Designing a nanobody against 4-oxalocrotonate tautomerase

The target is a 4-oxalocrotonate tautomerase from Actinomycetes, or possibly one domain of that enzyme.

Target sequence: MPLITISLRQGTTPEYRRDVSTAIHTAMVDVLKIPQDDQFHVFHEVTPDNFVIQPVVFGLPRGERAMFIALHLNQRTPEVKDELFRAIVANLRELAGVPEEDVMMMILETARENWWAAGRVVDPVTGYDERMAGVASNPAAAAG

The binder is a nanobody of 112 residues. Numbering runs sequentially along each chain and follows no antibody scheme.

Starting design: EVQLVESGGGLVQAGGSLRLSCVASGIDVGTAALAWYRQPPGNERDWVATIFRSSLPYADSVKGRFTVSRDNAKNTLYLQMNSLEPEDTATYYCWDKRNRIWGQGTLVTVSS

Structure prediction before any mutation:
């Protein structure tokens, strides 16, 4: 049950934000094997006075497309998380023209019992809800 | 050189169907980031759908009626349009997001 928040400067178009969302979600599907419809993205468009960032991170300048992405996931191995970060950056560059230097991400790992949706806690064993019984279970997708 | 050529437009009655084609050269349709757009008469271009790897988002106005697919052997992107409405009247364009290349467009007219 991933939940993704994206914070970026105000003034972007809906088309740009759609491309950013697609770039991130495609990486989630390809790397974590989550279902296609398991997309929960929230954009925070931030006014200049509320977007206080350093122009340089680790000696690399950030440009006008600076963004912060928080990925709320269940636990994954470091190798899978590294693969996910790299896929997101590559997809953002290709689909939305976002330079790698403009992307800052963090993963916040959350146990399945800490997730509430549709009136109950997500099943801690399966990672989905019994009302989804008609959905073919894919172990990789269920682990999302 | 990247080229996109749309075809399959025409006049159709409301409730009818059309399939549009976008034949690509200079890119591989199987790996490209491609989109369909449409421009209604006198209006700006509106996004219709994107195909990128495993993802295929649609605009809300066409969900359930339009389907994007591709034929890698023919290097062709398709837009199957069903249950057409007069509001779907537009010039339809194929767009390569990476190279920022538009096709020439194909006109679809839906009569009531």
């Amino acid at each position: 049950m991933p939940l993704i928040t994206i914070s970026l400067r105000q003034g972007t178009t809906p088309e740009y934000r759609r491309d950013v969302s697609t770039a991130i979600h495609t990486a989630m599907v390809d790397v974590l094997k989550i279902p296609q419809d398991d997309q929960f993205h929230v954009f925070h468009e931030v006014t200049p006075d509320n977007f206080v960032i350093q122009p340089v991170v680790f000696g690399l300048p950030r440009g006008e497309r600076a963004m912060f992405i928080a990925l709320h996931l269940n636990q994954r191995t470091p190798e899978v998380k590294d693969e996910l970060f790299r896929a997101i950056v590559a997809n953002l560059r290709e689909l939305a023209g976002v330079p790698e230097e403009d992307v800052m991400m963090m993963i916040l790992e959350t146990a399945r019992e800490n997730w509430w949706a549709a009136g109950r806690v997500v099943d801690p064993v399966t990672g989905y809800d019994e009302r989804m019984a008609g959905v073919a279970s894919n172990p990789a997708a269920a682990a999302g | 050189e990247v080229q996109l050529v749309e075809s399959g437009g025409g006049l159709v009655q409301a409730g009818g169907s059309l399939r549009l084609s976008c034949v690509a050269s200079g890119i591989d349709v199987g790996t490209a980031a491609l989109a369909w757009y449409r421009q209604p008469p006198g209006n700006e271009r509106d996004w219709v759908a994107t195909i990128f790897r495993s993802s295929l988002p649609y605009a809300d106005s066409v969900k359930g009626r339009f389907t994007v697919s591709r034929d890698n052997a023919k290097n062709t992107l398709y837009l199957q349009m069903n249950s057409l409405e007069p509001e779907d009247t537009a010039t339809y364009y194929c767009w390569d997001k990476r190279n920022r290349i538009w096709g020439q467009g194909t006109l679809v007219t839906v009569s009531s």

The site is mostly helical. It includes the target's Glu15, Arg18, Asp19, Thr22, Thr26 and Asp30 in one stretch and Asn91, Glu94 and Leu95 in another, along with Gln36 in a loop. The starting binder meets it with CDR2, CDR3 and the framework residues Tyr37 and Trp47.

All structures and outcomes here come from computation, not experiment. Each step alters the current lead, meaning the best design so far, and is compared with it.

Step 1. The first changes are F52A and K97S. The binder's Phe52, in CDR2, rests against the target's Thr26, Asn91, Glu94 and Leu95. Its Lys97, in CDR3, forms a salt bridge with Asp19 and touches Leu95. The predicted binding call for the pair is a large loss. The model cannot place the variant reliably, and the starting design remains the lead. Two large side chains have become small ones, which probably empties part of the interface, but their effects cannot be separated.

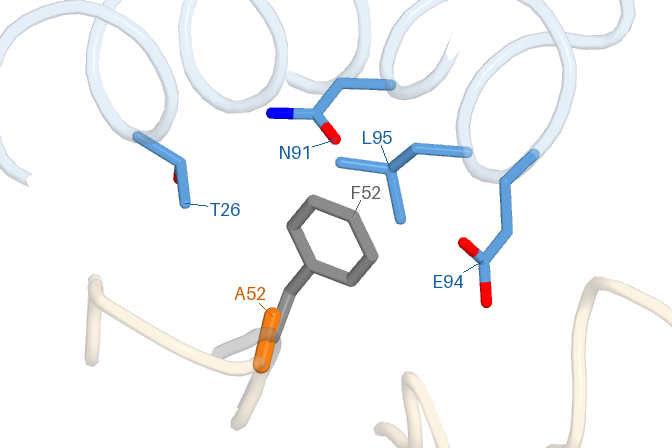
F52A laid onto the earlier design's pose near Thr26, Asn91, Glu94 and Leu95, with the old side chain gray, the new one orange and target residues blue. Each close-up shows one of several predicted models, with close polar atoms joined by dashes; a bond that most other predictions lack is treated as absent in the text.

Step 2. F52S and K97V replace the same binder residues, the ring against the target's Thr26 and Leu95 and the lysine paired with Asp19. Swapping them in is expected to leave a much weaker binder. Again no dependable pose emerges. Valine is hydrophobic but short and uncharged, and serine offers little of a ring's surface, so lost packing is a plausible cause.

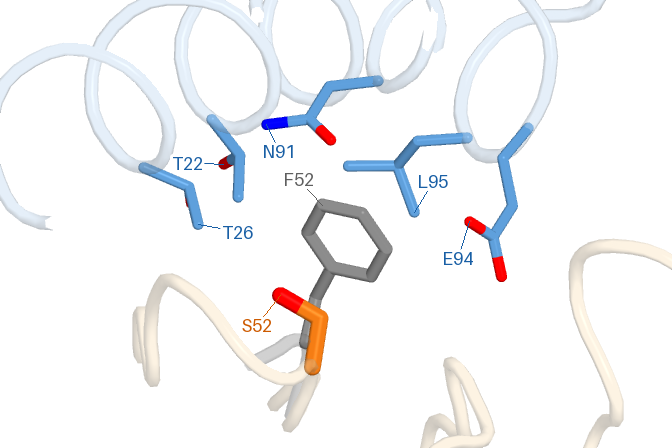
F52S laid onto the earlier design's pose, with the target's Thr22, Thr26, Asn91, Glu94 and Leu95.

Step 3. R53K and S55T are both in CDR2. The binder's Arg53 lies against the target's Thr26, hydrogen-bonds to Asn91 and forms a salt bridge with Glu94, while its Ser55 touches and hydrogen-bonds to Thr26. The variant shows better predicted binding, and both changes are carried forward. Lys53 and Thr55 keep the contacts of the residues they replace, and the binder's Arg98, in CDR3, now packs against Glu94 and forms a salt bridge with it. That new pairing may explain the gain, or threonine's extra methyl may improve the fit. Neither change can be credited alone.

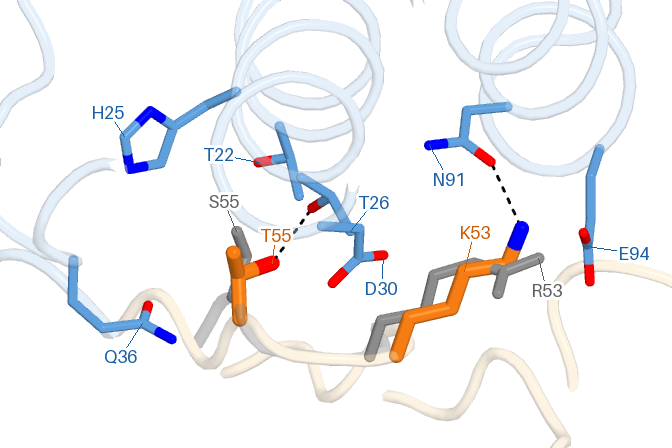
R53K and S55T, with target residues including Thr26, Asn91 and Glu94.

Step 4. F52S returns, now with L56S. In the current lead, Phe52 touches the target's Thr22 as well as Thr26, Asn91, Glu94 and Leu95, while its CDR2 neighbour Leu56 has no consistent contact with the target. This variant should bind far less tightly than the current lead, by prediction. Its position on the target is uncertain. Losing the ring is the likelier cause, although Leu56 could help shape the loop.

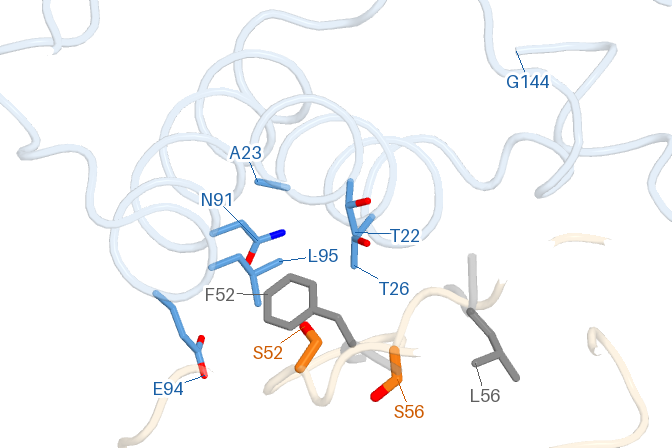
F52S and L56S, with target residues including Thr22, Thr26, Asn91, Glu94 and Leu95.

Step 5. K97F replaces the CDR3 lysine that pairs with the target's Asp19 and touches Leu95. The computed binding call is a gain, and Phe97 joins the lead. The ring lies against both Asp19 and Leu95, and the binder's Ala33, in CDR1, comes into contact with Glu94. Lys53 loses its salt bridge to Glu94, while Arg98 keeps its own but no longer packs there. Broad packing seems to be worth more here than charge pairing, perhaps because a salt bridge must repay the cost of stripping water from both partners.

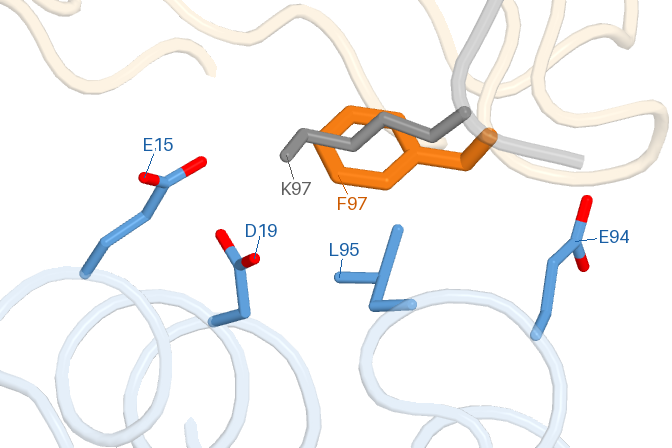
K97F, with the target's Glu15, Asp19, Glu94 and Leu95.

Step 6. F97L exchanges the ring spanning the target's Asp19 and Leu95 for a branched aliphatic side chain. Swapping it in is predicted to leave a much weaker binder. Leu97 still touches Leu95 but no longer Asp19, and the binder's Ala33 loses Glu94. Hydrophobicity alone appears insufficient, and the ring's reach and flat shape probably matter.

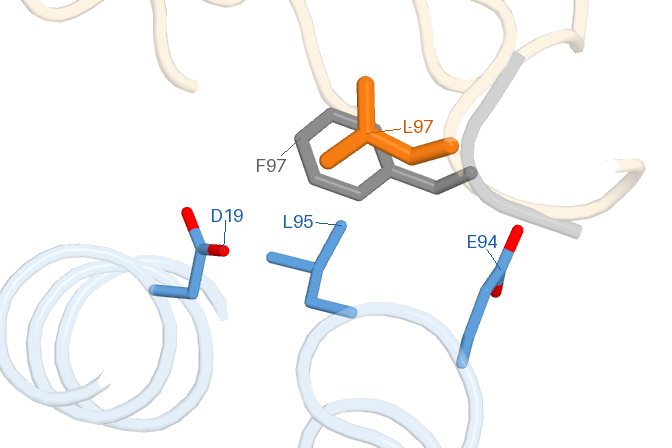
F97L, with the target's Asp19, Glu94 and Leu95.

Step 7. F97V puts a still smaller side chain in place of the ring between the target's Asp19 and Leu95. The variant shows poorer binding in the model, though the drop is less severe than with leucine. Val97 keeps only Leu95, and Ala33 again loses Glu94. Elsewhere on the binder, Lys53 regains its salt bridge to Glu94, Arg98 packs against Glu94 and Pro57 touches Thr22. These contacts may partly compensate, which would explain why the penalty does not simply follow size. Phe97 stays.

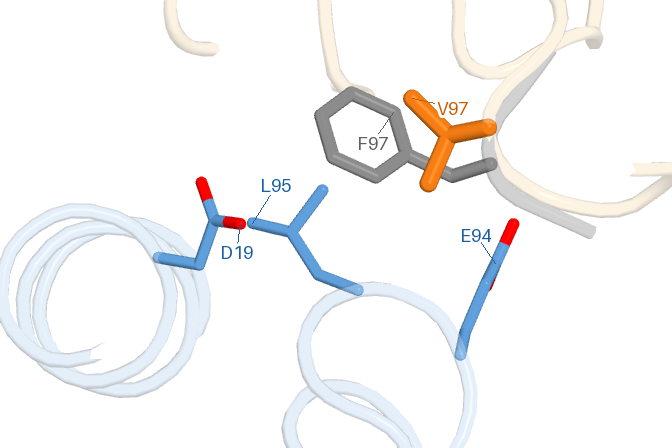
F97V, with the target's Asp19, Glu94 and Leu95.

Step 8. T55D and R98K come together. The binder's Thr55 touches and hydrogen-bonds to the target's Thr26, and its Arg98 forms a salt bridge with Glu94. The variant is expected to bind far less tightly than the current lead. No trustworthy pose is found. Aspartate brings negative charge to an already acidic surface, and lysine keeps arginine's charge but lacks its broad hydrogen-bonding head. Either could be responsible.

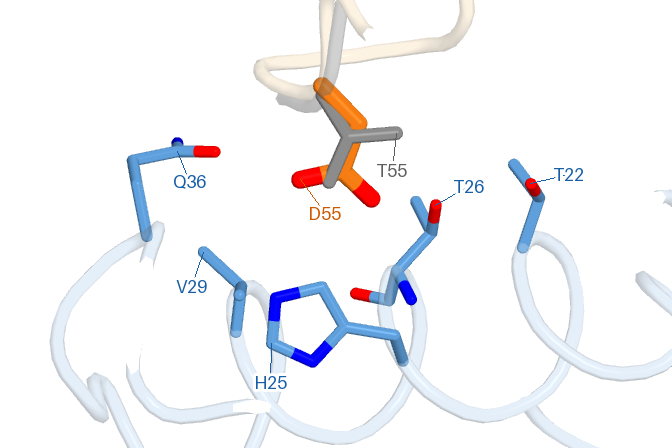
T55D laid onto the earlier design's pose, with the target's Thr22, His25, Thr26, Val29 and Gln36.

Step 9. F52Y adds a hydroxyl to the ring that contacts the target's Thr26, Asn91, Glu94 and Leu95, and T55S removes a methyl from the residue hydrogen-bonded to Thr26. The predicted binding call is a large loss. The model settles on no clear arrangement. Serine at 55 made its hydrogen bond in the starting design, so suspicion falls on the tyrosine, though this pair cannot establish that.

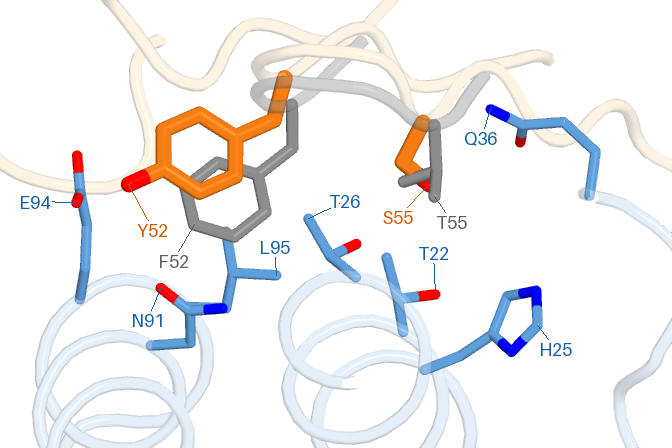
F52Y and T55S laid onto the earlier design's pose, with target residues including Thr26, Asn91, Glu94 and Leu95.

Step 10. K53S shortens the CDR2 lysine that lies along the target's Thr26 and hydrogen-bonds to Asn91. Swapping it in is expected to leave a much weaker binder. The variant cannot be positioned reliably. Arginine and lysine both make these contacts, so the position probably needs a long side chain with a hydrogen-bond donor at its tip. Positive charge may also help near the acidic residues.

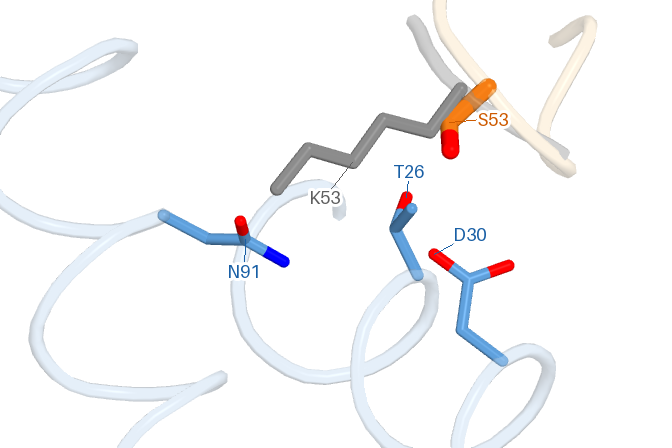
K53S laid onto the earlier design's pose, with the target's Thr26, Asp30 and Asn91.

Step 11. S54G and R98I alter two polar contacts. The binder's Ser54, in CDR2, hydrogen-bonds to the target's Asp30 and makes a backbone hydrogen bond with Gln36, while its Arg98 pairs with Glu94. The variant shows far poorer predicted binding. There is no reliable pose to inspect. Glycine has no hydroxyl and may loosen the loop, and isoleucine cannot form a salt bridge, so both may contribute.

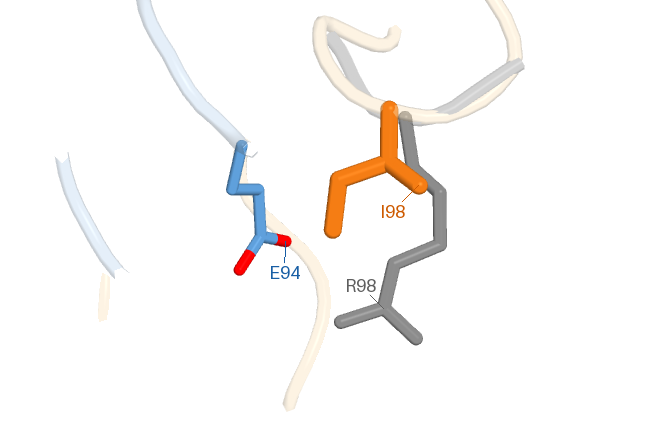
R98I laid onto the earlier design's pose, with the target's Glu94.

Step 12. S54Y and R98S revisit the serine bonded to the target's Asp30 and Gln36 and the arginine paired with Glu94. According to the model, this variant should bind far less tightly than the current lead. Its placement is again unresolved. Tyrosine may be too bulky where serine fits, and serine at 98 is short and uncharged. The two effects remain entangled.

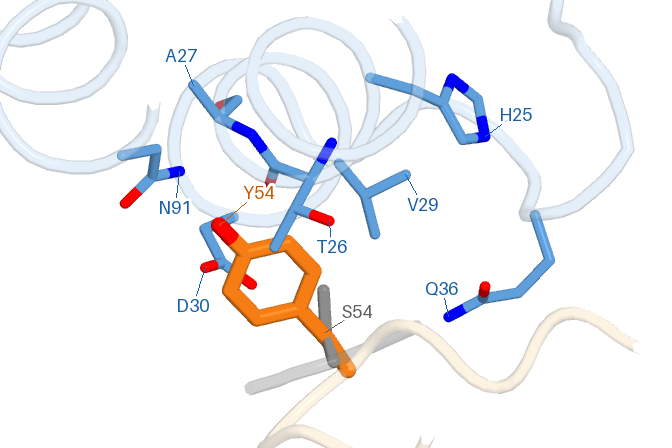
S54Y laid onto the earlier design's pose, with target residues including Thr26, Val29, Asp30 and Gln36.

Step 13. F52Y is now made alone, on the ring that meets the target's Thr26, Asn91, Glu94 and Leu95. The computed binding call is a large loss. No convincing pose results, so this change would suffice to account for step 9. The added hydroxyl may lack room, or may be buried without a hydrogen-bond partner.

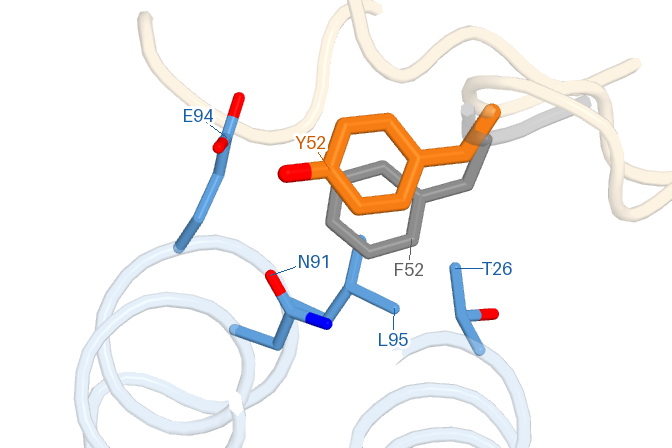
F52Y laid onto the earlier design's pose, with the target's Thr26, Asn91, Glu94 and Leu95.

Step 14. F52H and T55M replace the binder's phenyl ring, which reaches from the target's Thr26 to Leu95, and the threonine hydrogen-bonded to Thr26. Swapping them in is predicted to leave a much weaker binder. The model finds no dependable complex. Histidine is smaller and more polar than phenylalanine, and methionine is longer than threonine and has no hydroxyl. Either might disturb the fit around Thr26.

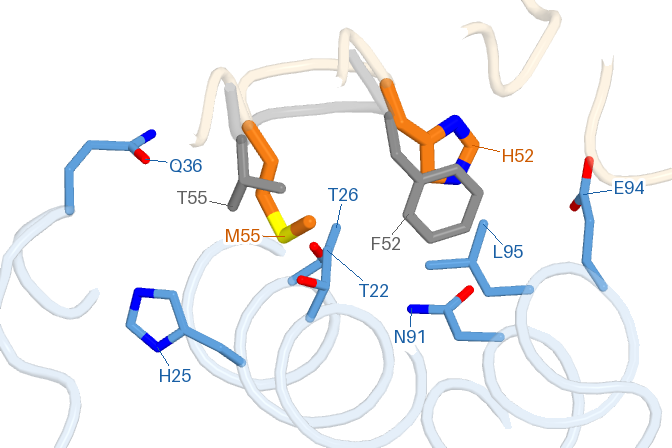
F52H and T55M laid onto the earlier design's pose, with target residues including Thr22, Thr26, Asn91 and Leu95.

Step 15. A33N enlarges the small CDR1 residue that touches the target's Glu94. The variant shows far poorer modelled binding. Asn33 keeps that contact and adds a hydrogen bond to Glu94, and the binder's Lys53 now packs against Asn91, but Phe97 loses Asp19. The larger side chain may shift the binder enough to unseat that ring. An added hydrogen bond does not guarantee a better interface.

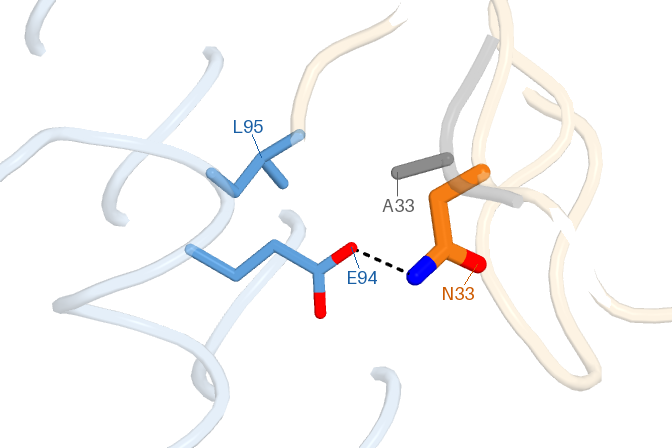
A33N, with the target's Glu94 and Leu95.

Step 16. F97M and R98W change neighbours in CDR3, the ring against the target's Asp19 and Leu95 and the arginine paired with Glu94. The variant is expected to bind far less tightly than the current lead. Met97 touches only Leu95, and Trp98 makes a hydrogen bond to the backbone of Glu94 in place of the salt bridge. The binder's Lys53 regains its bridge to Glu94, while Ala33 loses contact. The missing Asp19 contact echoes leucine and valine, but the loss of arginine may matter too.

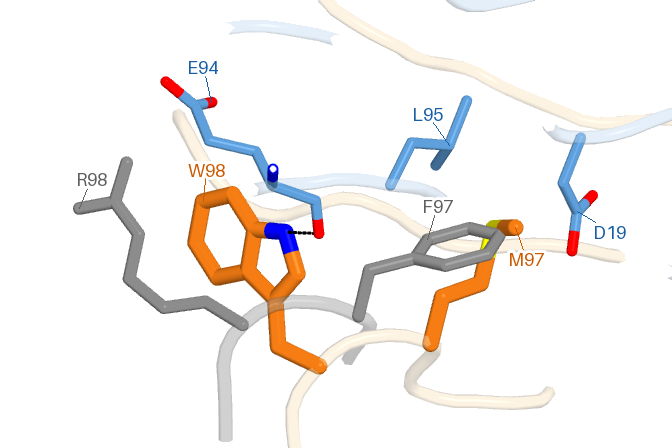
F97M and R98W, with the target's Asp19, Glu94 and Leu95.

Step 17. F52L puts an aliphatic side chain in place of the CDR2 ring contacting the target's Thr26, Asn91, Glu94 and Leu95. The predicted binding call is a large loss. Leu52 keeps Thr26, Asn91 and Leu95, gains Thr22 and loses Glu94. So modest a shift in contacts does not fully explain the drop. A flat ring may simply fill this space better.

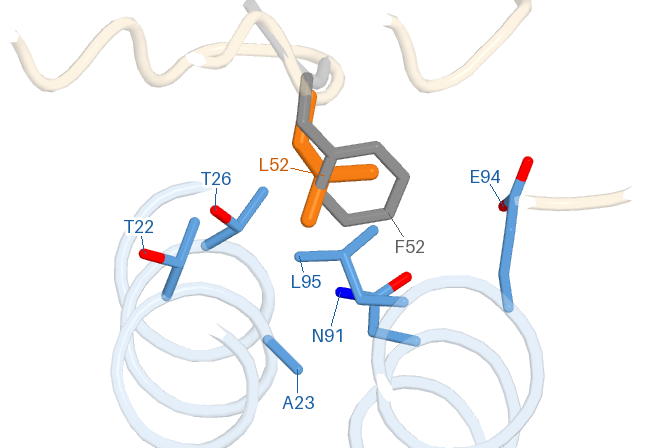
F52L, with the target's Thr22, Ala23, Thr26, Asn91, Glu94 and Leu95.

Step 18. F52H is made alone, placing an imidazole where the phenyl ring meets the target's Thr26, Asn91, Glu94 and Leu95. Swapping it in is expected to leave a much weaker binder. No reliable pose is found, so step 14 says little about methionine at 55. Taken with tyrosine and leucine, this suggests the site needs both the shape of phenylalanine and its lack of polar groups.

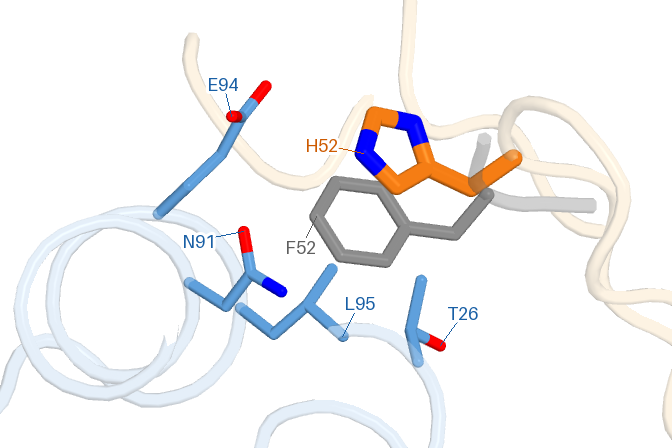
F52H laid onto the earlier design's pose, with the target's Thr26, Asn91, Glu94 and Leu95.

The best design overall is the one from step 5, carrying R53K, S55T and K97F. It is predicted to bind far better than the starting design, and its interface is modelled with confidence.

Final design: EVQLVESGGGLVQAGGSLRLSCVASGIDVGTAALAWYRQPPGNERDWVATIFKSTLPYADSVKGRFTVSRDNAKNTLYLQMNSLEPEDTATYYCWDFRNRIWGQGTLVTVSS

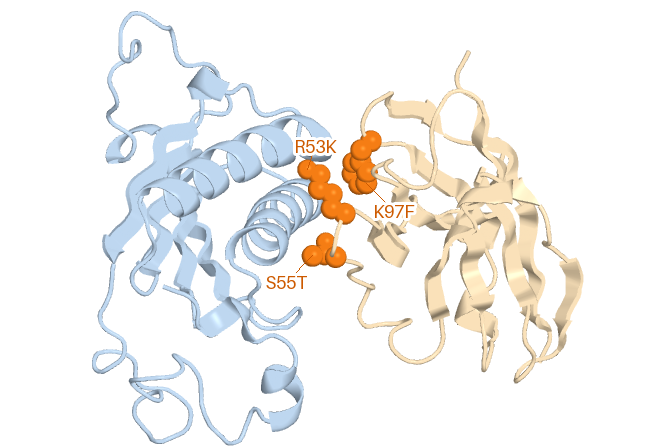
The whole final complex, with the target pale blue, the binder pale orange and the side chains that differ from the start shown as orange spheres.

The predictions favor a binder built around two phenylalanines that both touch the target's Leu95. Phe52 also covers Thr26, Asn91 and Glu94, while Phe97 extends to Asp19 and does better there than a salt-bridging lysine.

Around these rings, the predictions favor a long, basic side chain at binder position 53 to reach the target's Asn91, a small hydroxyl-bearing one at 55 for Thr26, and alanine at 33 beside Glu94. Lys53 with Thr55 is the preferred pair. The binder's Ser54, bonded to Asp30 and Gln36, and Arg98, paired with Glu94, are sensible to keep, although neither is ever changed alone. Its framework residues Tyr37 and Trp47 contact the target's Glu15 and Arg18 and remain untested.

The predictions argue against smaller, aliphatic or more polar replacements for Phe52, aliphatic replacements for Phe97, serine at 53 and asparagine at 33. On this acidic surface, they favor keeping both rings well seated over adding a polar contact at their expense.